Biochemist: This site mixes acidic side chains, exposed hydrophobic ones and backbone that needs hydrogen-bond partners, and an antibody must accommodate them all. The target is an NfeD-like C-terminal domain-containing protein, or one domain of it: MTVRFLNSTAARDIKPGDKIECFGEWYWVRYINYHGASLTLRLQPEDEPLSPLRENDRVVVTVPGDLMIDVEVR

The starting antibody Fv is: VH: EVQLLESGGGVVQPGGSLRLSCAASGFTFSRNIMNWVRQAPGRGLEWVSAIRRSGDDTYYADSVKGRFTISRDNSKNTLYLQMNSLRAEDTAVYYCAKRDFNFSYNTYISQTSYWGQGTLVTVSS VL: DIVMTQSPLSLPVTPGEPASISCRSSQSLFQINNKYFLDWYLQKPGQSPQLLIYLASSRASGVPDRFSGSGSGTDFTLKISRVEAEDVGVYYCMQQQRVRWTFGQGTRLEIK

Computed backbone of the complex, before any changes:
């Protein structure tokens, strides 16, 4: 059983390098674009290695900045 | 062909226990998050529990937390739900379910979902 | 938790007529590739739920084009342009952007 320590964090406060929970999975936040009150996150699955031929297989989501997201605390 | 087949349902008295199983085939089970969803007779759908690929992370609805335990055996392609301290409100058809996420940056995304046929759990005195 | 609220909860429809079901979420949903991450499911009598619409507006495989989905932010709509007898069942909207899935209460569509 893996133990994780979490903070519920507004999406606008998430930084690249954070690990967040989406879709029941954990993702590294690789890149963030801001669009007014929203932001677009480029996510890399925690346990799936990147394929050299699939670098753009990252998950891309747009969320409202005030959405509370679980962030793993190191 | 993806198949999910639930079993282990039955009639049990309040305070009793049951263990549900979901046999999976037609996909790489160990790479998929699995879910239990239930539906009381004549009622809507209620998510119950989820488990990550390795079995390390588990999640529960508040209504079942502390009483139900989700687990998986990736070598047998089987999902489990151990239900203890059963109550009348746990009476429902229990489904195992999964979603495939097929995301690609700036390309068309096609998504599918799979549900078993369900297994009935009846908790009555 | 993200609360999903459907209306109406009961929808009697004359065959051949259009039908419309509304779903509202308690907070704005994720977008994936500029589409809102909201699903619609249909549960026909005696059957397991089946995916009807994903990403708010995309039809799942094998779903007739009389079904369409639309909406944005917190407000979403499922439309059936001409209801057929086979469309009877309970329709659910659903979010899964968090690990805990939440469903609308369901809309029971019946032929009157």
């Amino acid at each position: 059983m893996t133990v994780r320590f979490l903070n519920s964090t507004a999406a606008r406060d998430i930084k690249p390098g954070d690990k967040i929970e989406c879709f029941g999975e954990w993702y590294w936040v690789r890149y963030i674009n801001y669009h007014g009150a929203s932001l677009t996150l480029r996510l890399q699955p925690e346990d799936e290695p990147l394929s050299p031929l699939r670098e753009n297989d990252r998950v891309v989501v747009t969320v409202p900045g005030d959405l509370m997201i679980d962030v793993e605390v190191r | 062909e993806v198949q999910l087949l639930e079993s282990g349902g039955g009639v049990v008295q309040p305070g009793g226990s049951l263990r549900l199983s979901c046999a999976a085939s037609g996909f790489t089970f160990s790479r998929n998050i699995m879910n239990w969803v239930r539906q009381a007779p004549g009622r809507g759908l209620e998510w119950v529990s989820a488990i990550r690929r390795s079995g390390d992370d588990t999640y529960y609805a508040d209504s079942v937390k502390g009483r139900f335990t989700i687990s998986r055996d990736n070598s047998k392609n089987t999902l489990y739900l151990q239900m203890n301290s059963l109550r009348a409100e746990d009476t429902a058809v229990y489904y195992c379910a999964k979603r495939d996420f097929n995301f690609s940056y700036n390309t068309y995304i096609s998504q599918t979902s799979y549900w078993g046929q369900g297994t009935l759990v009846t908790v009555s005195s | 938790d993200i609360v999903m609220t459907q209306s109406p909860l009961s929808l009697p429809v004359t065959p051949g007529e259009p039908a419309s079901i509304s779903c509202r979420s308690s907070q704005s949903l994720f977008q994936i590739n500029n589409k809102y991450f909201l699903d619609w499911y249909l549960q026909k009598p005696g059957q397991s739920p089946q995916l009807l619409i994903y990403l708010a507006s995309s039809r799942a495989s094998g779903v007739p084009d009389r079904f369409s989905g639309s909406g944005s932010g917190t407000d979403f709509t499922l439309k059936i342009s001409r209801v057929e007898a086979e469309d009877v069942g309970v329709y659910y909207c659903m979010q899964q952007q968090r690990v805990r899935w939440t469903f609308g209460q369901g809309t029971r569509l019946e032929i009157k």

Structural biologist: Every structure and binding change here is computed, reflecting how a prediction model rates each variant's interface, and none is measured. Numbering runs sequentially along each chain. Antibody residues carry HC or LC, for heavy or light chain, and unlabelled residues are the target's.

Initially, HC Arg52 and HC Arg53 pair with Glu25, and HC Asp57 with Arg4. LC Phe30 lies against a hydrophobic patch including Phe23, Val63 and Leu67. LC Arg98 forms salt bridges with Glu21 and Asp70 and hydrogen-bonds to the Met68 backbone.

Biochemist: What happens with the first candidate, LC I32L + LC R98G?

Structural biologist: It ranks worse than the start. LC Ile32 in CDR-L1 rests on Phe23, and leucine keeps that hydrophobic character, whereas glycine in CDR-L3 removes the arginine's charge. The model cannot place this variant confidently, and either substitution could be responsible.

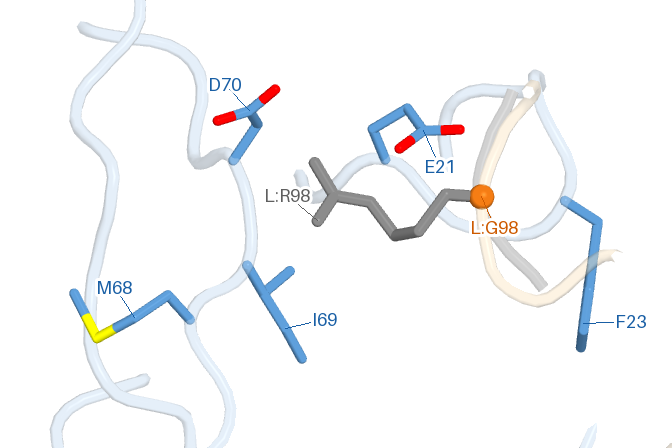
LC R98G near target Glu21, Met68 and Asp70, with the old side chain gray, the new one orange and target residues blue. Dashes in these pictures mark polar contacts in a single prediction; the description keeps to bonds found in a majority of the models.

Biochemist: And LC F37V + LC V99A?

Structural biologist: A predicted gain, making this the best design so far. LC Val37 only grazes Phe23, where the phenylalanine made firm contact. LC Ala99 gives up valine's packing against Glu21 and Gly24, but its backbone still hydrogen-bonds to Glu21. Smaller side chains may let the loops settle better, though their contributions are inseparable.

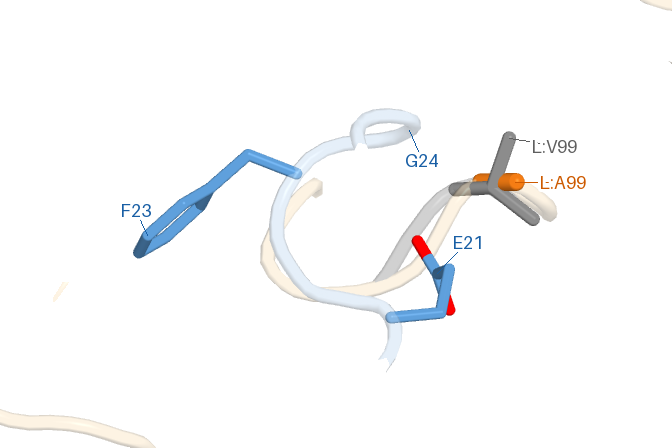
LC V99A beside target Glu21, Phe23 and Gly24.

Biochemist: Carrying both forward, what about HC D57T + LC R98G?

Structural biologist: Predicted affinity is lower. HC Thr57 in CDR-H2 loses the salt bridge to Arg4, and LC Gly98 loses those to Glu21 and Asp70. New contacts elsewhere, including a backbone bond from LC Asn33 to Val60, apparently cannot compensate.

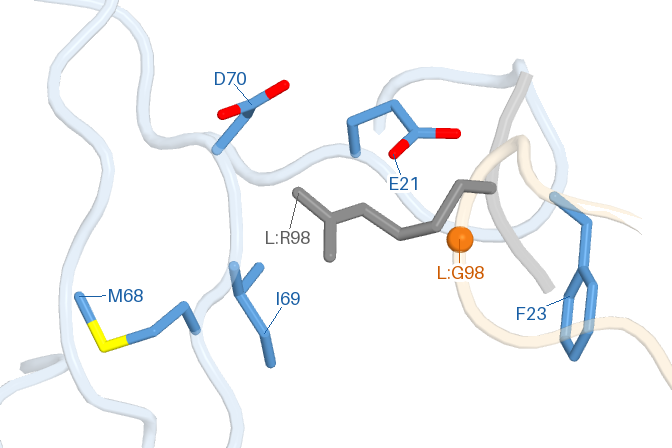
LC R98G with target Glu21, Met68 and Asp70.

Biochemist: How does LC F30Y + LC Q31Y fare in CDR-L1?

Structural biologist: It is expected to be a weaker binder. LC Tyr30 extends the ring's contacts to Val61 and Ile69, and LC Tyr31 keeps the backbone bond to Thr62 while leaning against it. However, LC Gln27 leaves Leu67 and LC Ser28 leaves Pro64, so the added bulk may displace the neighboring loop segment.

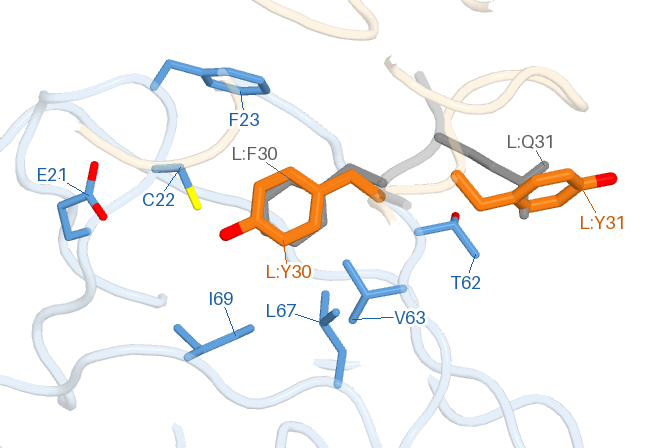
LC F30Y + LC Q31Y near target Phe23, Thr62, Val63 and Ile69.

Biochemist: What about HC S104Y + LC Q27L + LC F30Y + LC Q97I?

Structural biologist: That is a predicted loss. Beforehand, HC Ser104 in CDR-H3 skims Arg58, LC Gln27 touches Leu67, LC Phe30 covers the hydrophobic patch, and LC Gln97 bonds to Phe23 through the backbone. The replacements are larger or less polar, but no reliable arrangement emerges to show which matters.

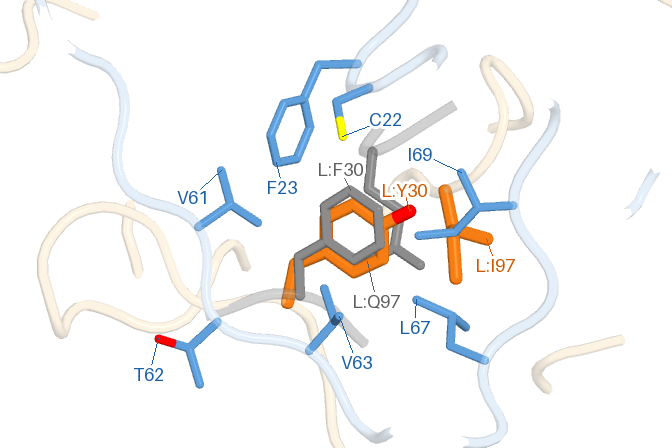
LC F30Y + LC Q97I around target Phe23, Val63 and Leu67.

Biochemist: And LC R98G alone?

Structural biologist: It ranks far worse, with no dependable model of the complex. Glycine cannot reproduce the side-chain bonds to Glu21, Asp70 and the Met68 backbone, which suggests that arginine anchors this version of the interface.

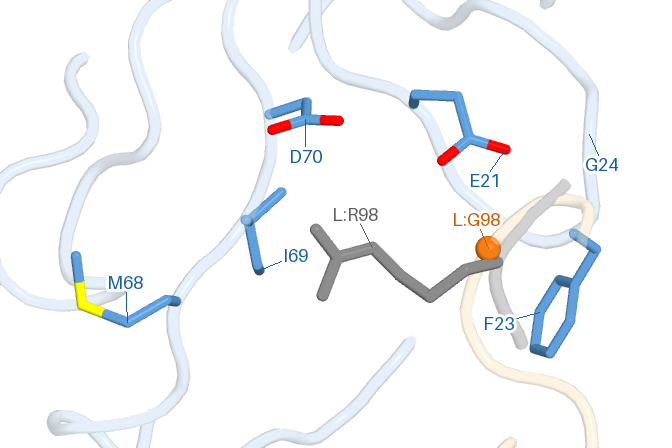
LC R98G facing target Glu21, Met68 and Asp70.

Biochemist: What does HC Y59A + HC F103Y do?

Structural biologist: By the model, it is less likely to bind. Alanine at HC 59 in CDR-H2 loses tyrosine's hydrogen bond to Trp26. In CDR-H3, HC Tyr103 keeps phenylalanine's contact with Val59 but not with Phe23. Either loss could contribute.

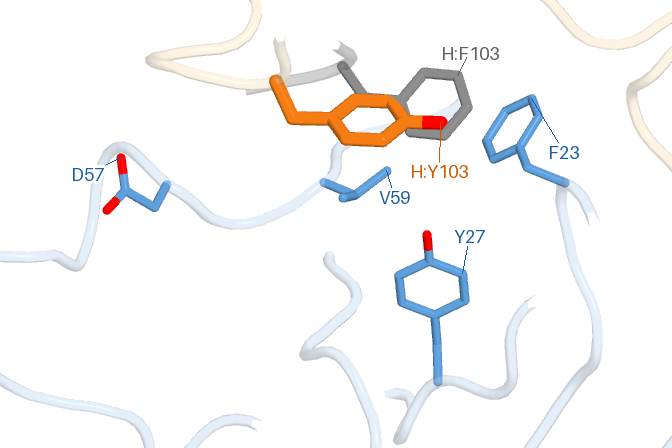
HC F103Y near target Phe23 and Val59.

Biochemist: And LC R98A + LC A99L?

Structural biologist: A large predicted loss. Alanine removes the arginine's salt bridges, while leucine adds bulk where LC Ala99 bonds to Glu21. The binding geometry becomes uncertain. The missing arginine may be enough to explain this, but leucine's share is unknown.

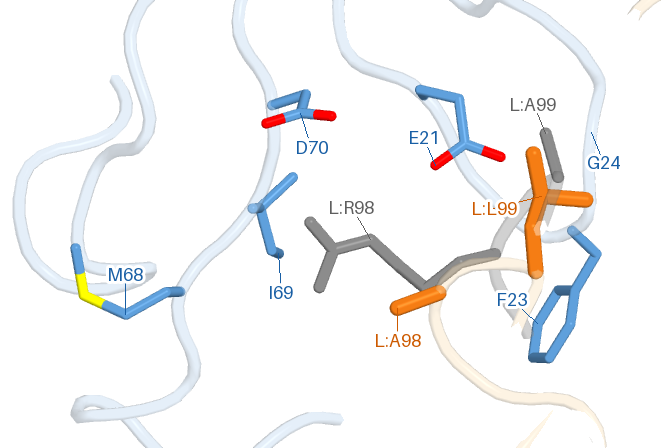
LC R98A + LC A99L beside target Glu21, Gly24 and Asp70.

Biochemist: How about HC S104D + LC A99P?

Structural biologist: Predicted affinity falls. Aspartate could in principle pair with Arg58, which HC Ser104 only brushes, while proline lacks the backbone NH that LC Ala99 may donate to Glu21. The model gives no trustworthy placement to test either idea.

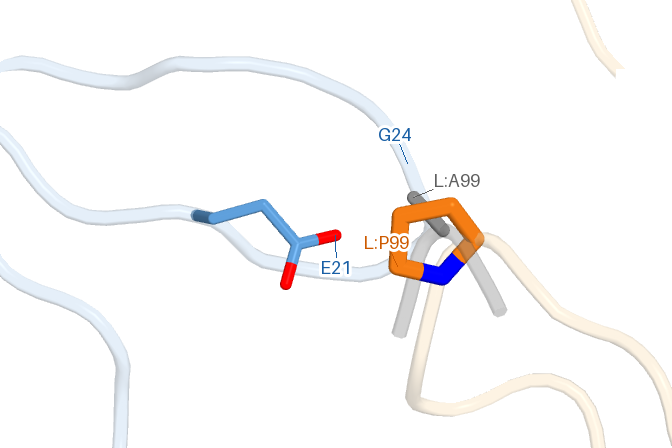
LC A99P next to target Glu21 and Gly24.

Biochemist: What of HC R53K + LC F30P + LC I32L + LC R98G?

Structural biologist: It ranks far better and becomes the best design so far. HC Lys53 in CDR-H2 keeps the salt bridge to Glu25 but drops one to Asp47. LC Pro30 retains only Val63 from the patch, and LC Leu32 stays against Phe23. LC Gly98 trades the arginine's bonds for backbone hydrogen bonds with Phe23 and Gly24, while LC Asn33 reaches the Arg58 backbone. Proline may reshape CDR-L1 favorably, but no single substitution can take the credit.

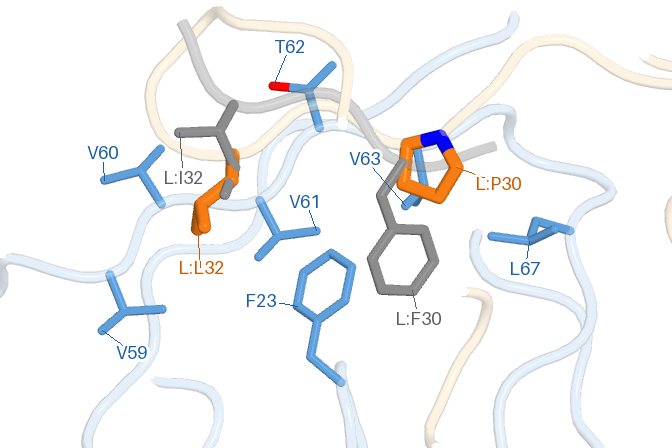
LC F30P + LC I32L against target Phe23, Val61 and Val63.

Biochemist: On that background, what about LC Q97L + LC A99I?

Structural biologist: It is expected to be a much weaker binder. LC Leu97 still touches Leu67 but cannot make glutamine's hydrogen bond to the Met68 backbone. LC Ile99 loses alanine's backbone bond to Glu21, and the salt bridge from HC Arg52 to Glu25 also disappears. These hydrophobic side chains seem to fit poorly where CDR-L3 makes polar contacts.

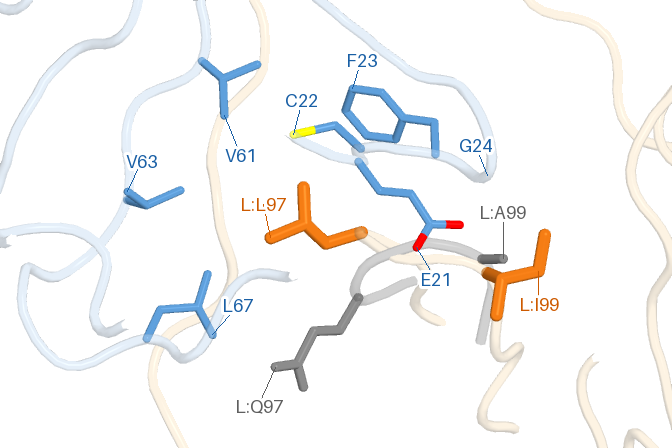
LC Q97L + LC A99I near target Glu21, Gly24 and Leu67.

Biochemist: And LC G98R?

Structural biologist: Predicted affinity is higher, so this is now the best design so far. Arginine gives up glycine's backbone bonds but recovers Asp70 and the Met68 backbone, and LC Gln97 regains its backbone bond to Phe23. The earlier large gain therefore did not need glycine, and appears to come from among its three companion substitutions.

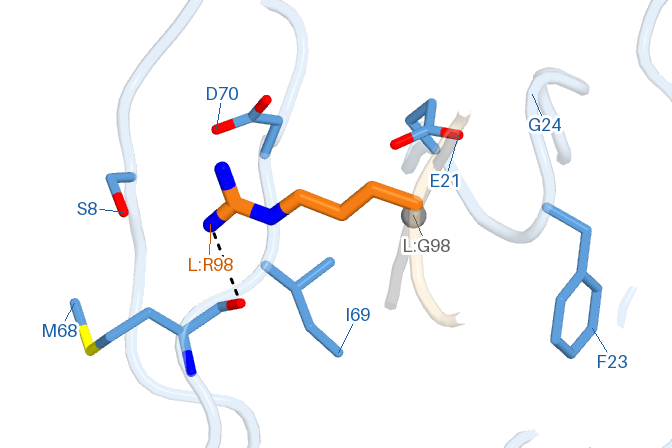
LC G98R with target Phe23, Met68 and Asp70.

Biochemist: What happens with HC I33V + HC F101Y + LC P30W + LC R98Y?

Structural biologist: It is far less likely to bind, by the model. HC Val33 in CDR-H1 keeps its contacts with Gly24 and Glu25, as HC Tyr101 in CDR-H3 does with Phe23. LC Trp30 covers more of the patch than proline, and LC Tyr98 still bonds to Met68 but loses the Asp70 salt bridge. LC Gln96 also lets go of the Phe23 backbone. Extra aromatic contact seems a poor substitute for those polar bonds.

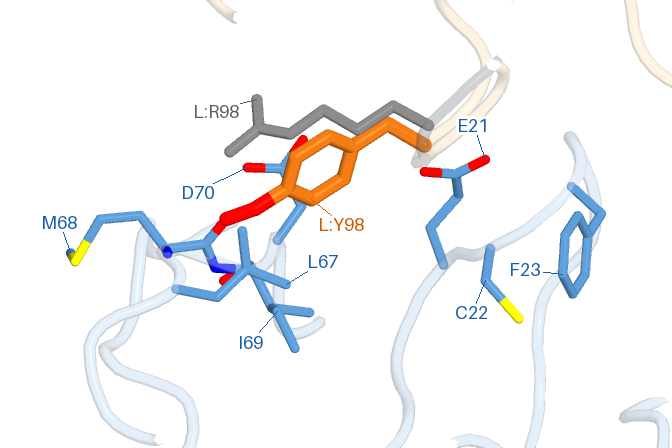
LC R98Y beside target Met68, Ile69 and Asp70.

Biochemist: How does HC D57T + LC R98G fare in this setting?

Structural biologist: It ranks worse. LC Gly98 again exchanges Asp70 and Met68 for backbone bonds with Phe23 and Gly24. HC Thr57 loses the Arg4 salt bridge, although HC Asp56 picks one up, and HC Tyr59 releases Trp26.

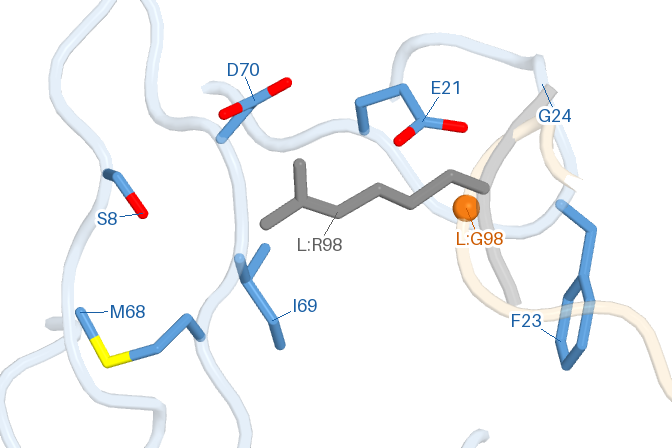
LC R98G near target Phe23, Gly24 and Asp70.

Biochemist: And HC D57T by itself?

Structural biologist: A predicted loss, even with LC Arg98 retained. Threonine hardly reaches Arg4, and the bond from HC Tyr59 to Trp26 goes again. HC Asp56 takes over the salt bridge, but the charge apparently serves better at HC 57.

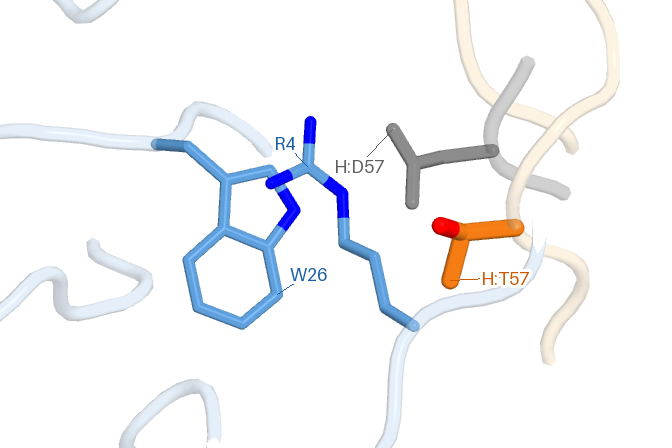
HC D57T beside target Arg4 and Trp26.

Biochemist: What about HC D56Y + HC D57F + LC P30V + LC Q97F?

Structural biologist: It is expected to be a weaker binder. HC Tyr56 meets Val3 where aspartate grazed Thr2, and HC Phe57 lies against Arg4 and Leu6 without a salt bridge. LC Val30 keeps Val63, while LC Phe97 swaps hydrogen bonds to Phe23 and Met68 for hydrophobic contact. The antibody shifts, with HC Arg52 moving from Glu25 to Glu21 and Asp70, perhaps because those polar anchors are gone.

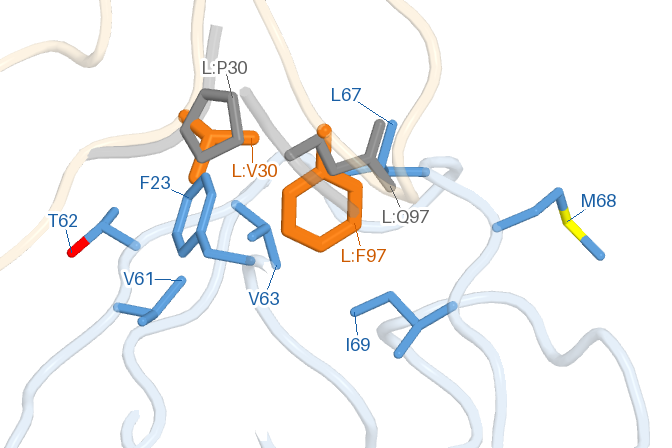
LC Q97F + LC P30V around target Phe23, Val63 and Leu67.

Biochemist: And LC R98H?

Structural biologist: Predicted affinity is lower. Histidine hydrogen-bonds to Glu21 and, through its backbone, to Gly24, but loses Asp70 and Met68. Being shorter and mostly neutral, it probably cannot match arginine's reach and charge.

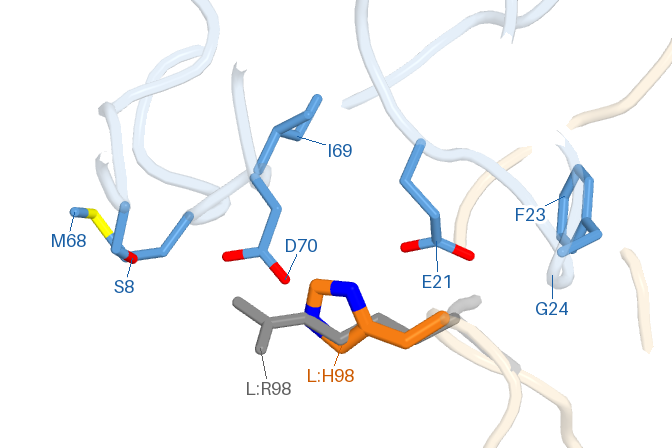
LC R98H near target Glu21, Gly24 and Asp70.

Biochemist: Which design comes out best overall?

Structural biologist: The one carrying HC R53K + LC F30P + LC I32L + LC F37V + LC V99A, with LC Arg98 restored. It ranks far better than the start, and its interface is predicted with confidence: VH: EVQLLESGGGVVQPGGSLRLSCAASGFTFSRNIMNWVRQAPGRGLEWVSAIRKSGDDTYYADSVKGRFTISRDNSKNTLYLQMNSLRAEDTAVYYCAKRDFNFSYNTYISQTSYWGQGTLVTVSS VL: DIVMTQSPLSLPVTPGEPASISCRSSQSLPQLNNKYVLDWYLQKPGQSPQLLIYLASSRASGVPDRFSGSGSGTDFTLKISRVEAEDVGVYYCMQQQRARWTFGQGTRLEIK

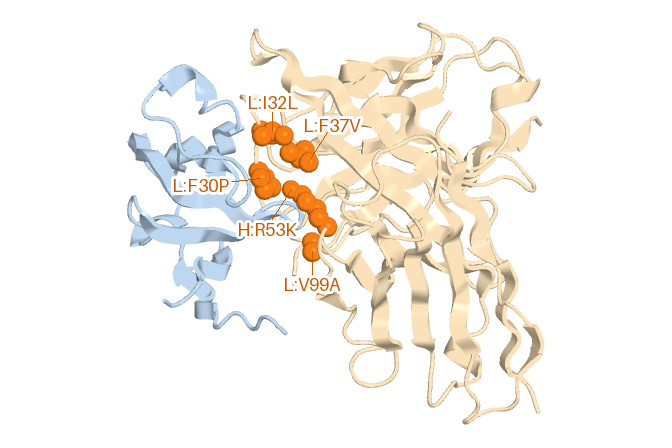
The final complex, with the target pale blue, the antibody pale orange and side chains that differ from the start as orange spheres.

Biochemist: So what does this target want from a binder?

Structural biologist: The predictions favor well-placed complementary charges. Single substitutions give the clearest support to arginine at LC 98, facing Asp70 and the Met68 backbone, and aspartate at HC 57, facing Arg4. Basic side chains at HC 52 and HC 53 serve Glu25, Glu46 and Asp47.

Phe23 is the modelled hydrophobic hub, surrounded by HC Phe101, LC Leu32 and LC Val37. Around it, hydrogen bonds tie LC Gln96 and LC Gln97 to the target's backbone, LC Gln31 to Thr62, LC Asn33 to Val60 and HC Tyr59 to Trp26. Compact proline at LC 30 and alanine at LC 99 are favored, though that evidence comes only from combinations.

The predictions argue against removing the charges at LC 98 and HC 57 and, more tentatively, against tyrosine or tryptophan at LC 30, hydrophobic replacements at LC 97, and bulk or proline at LC 99.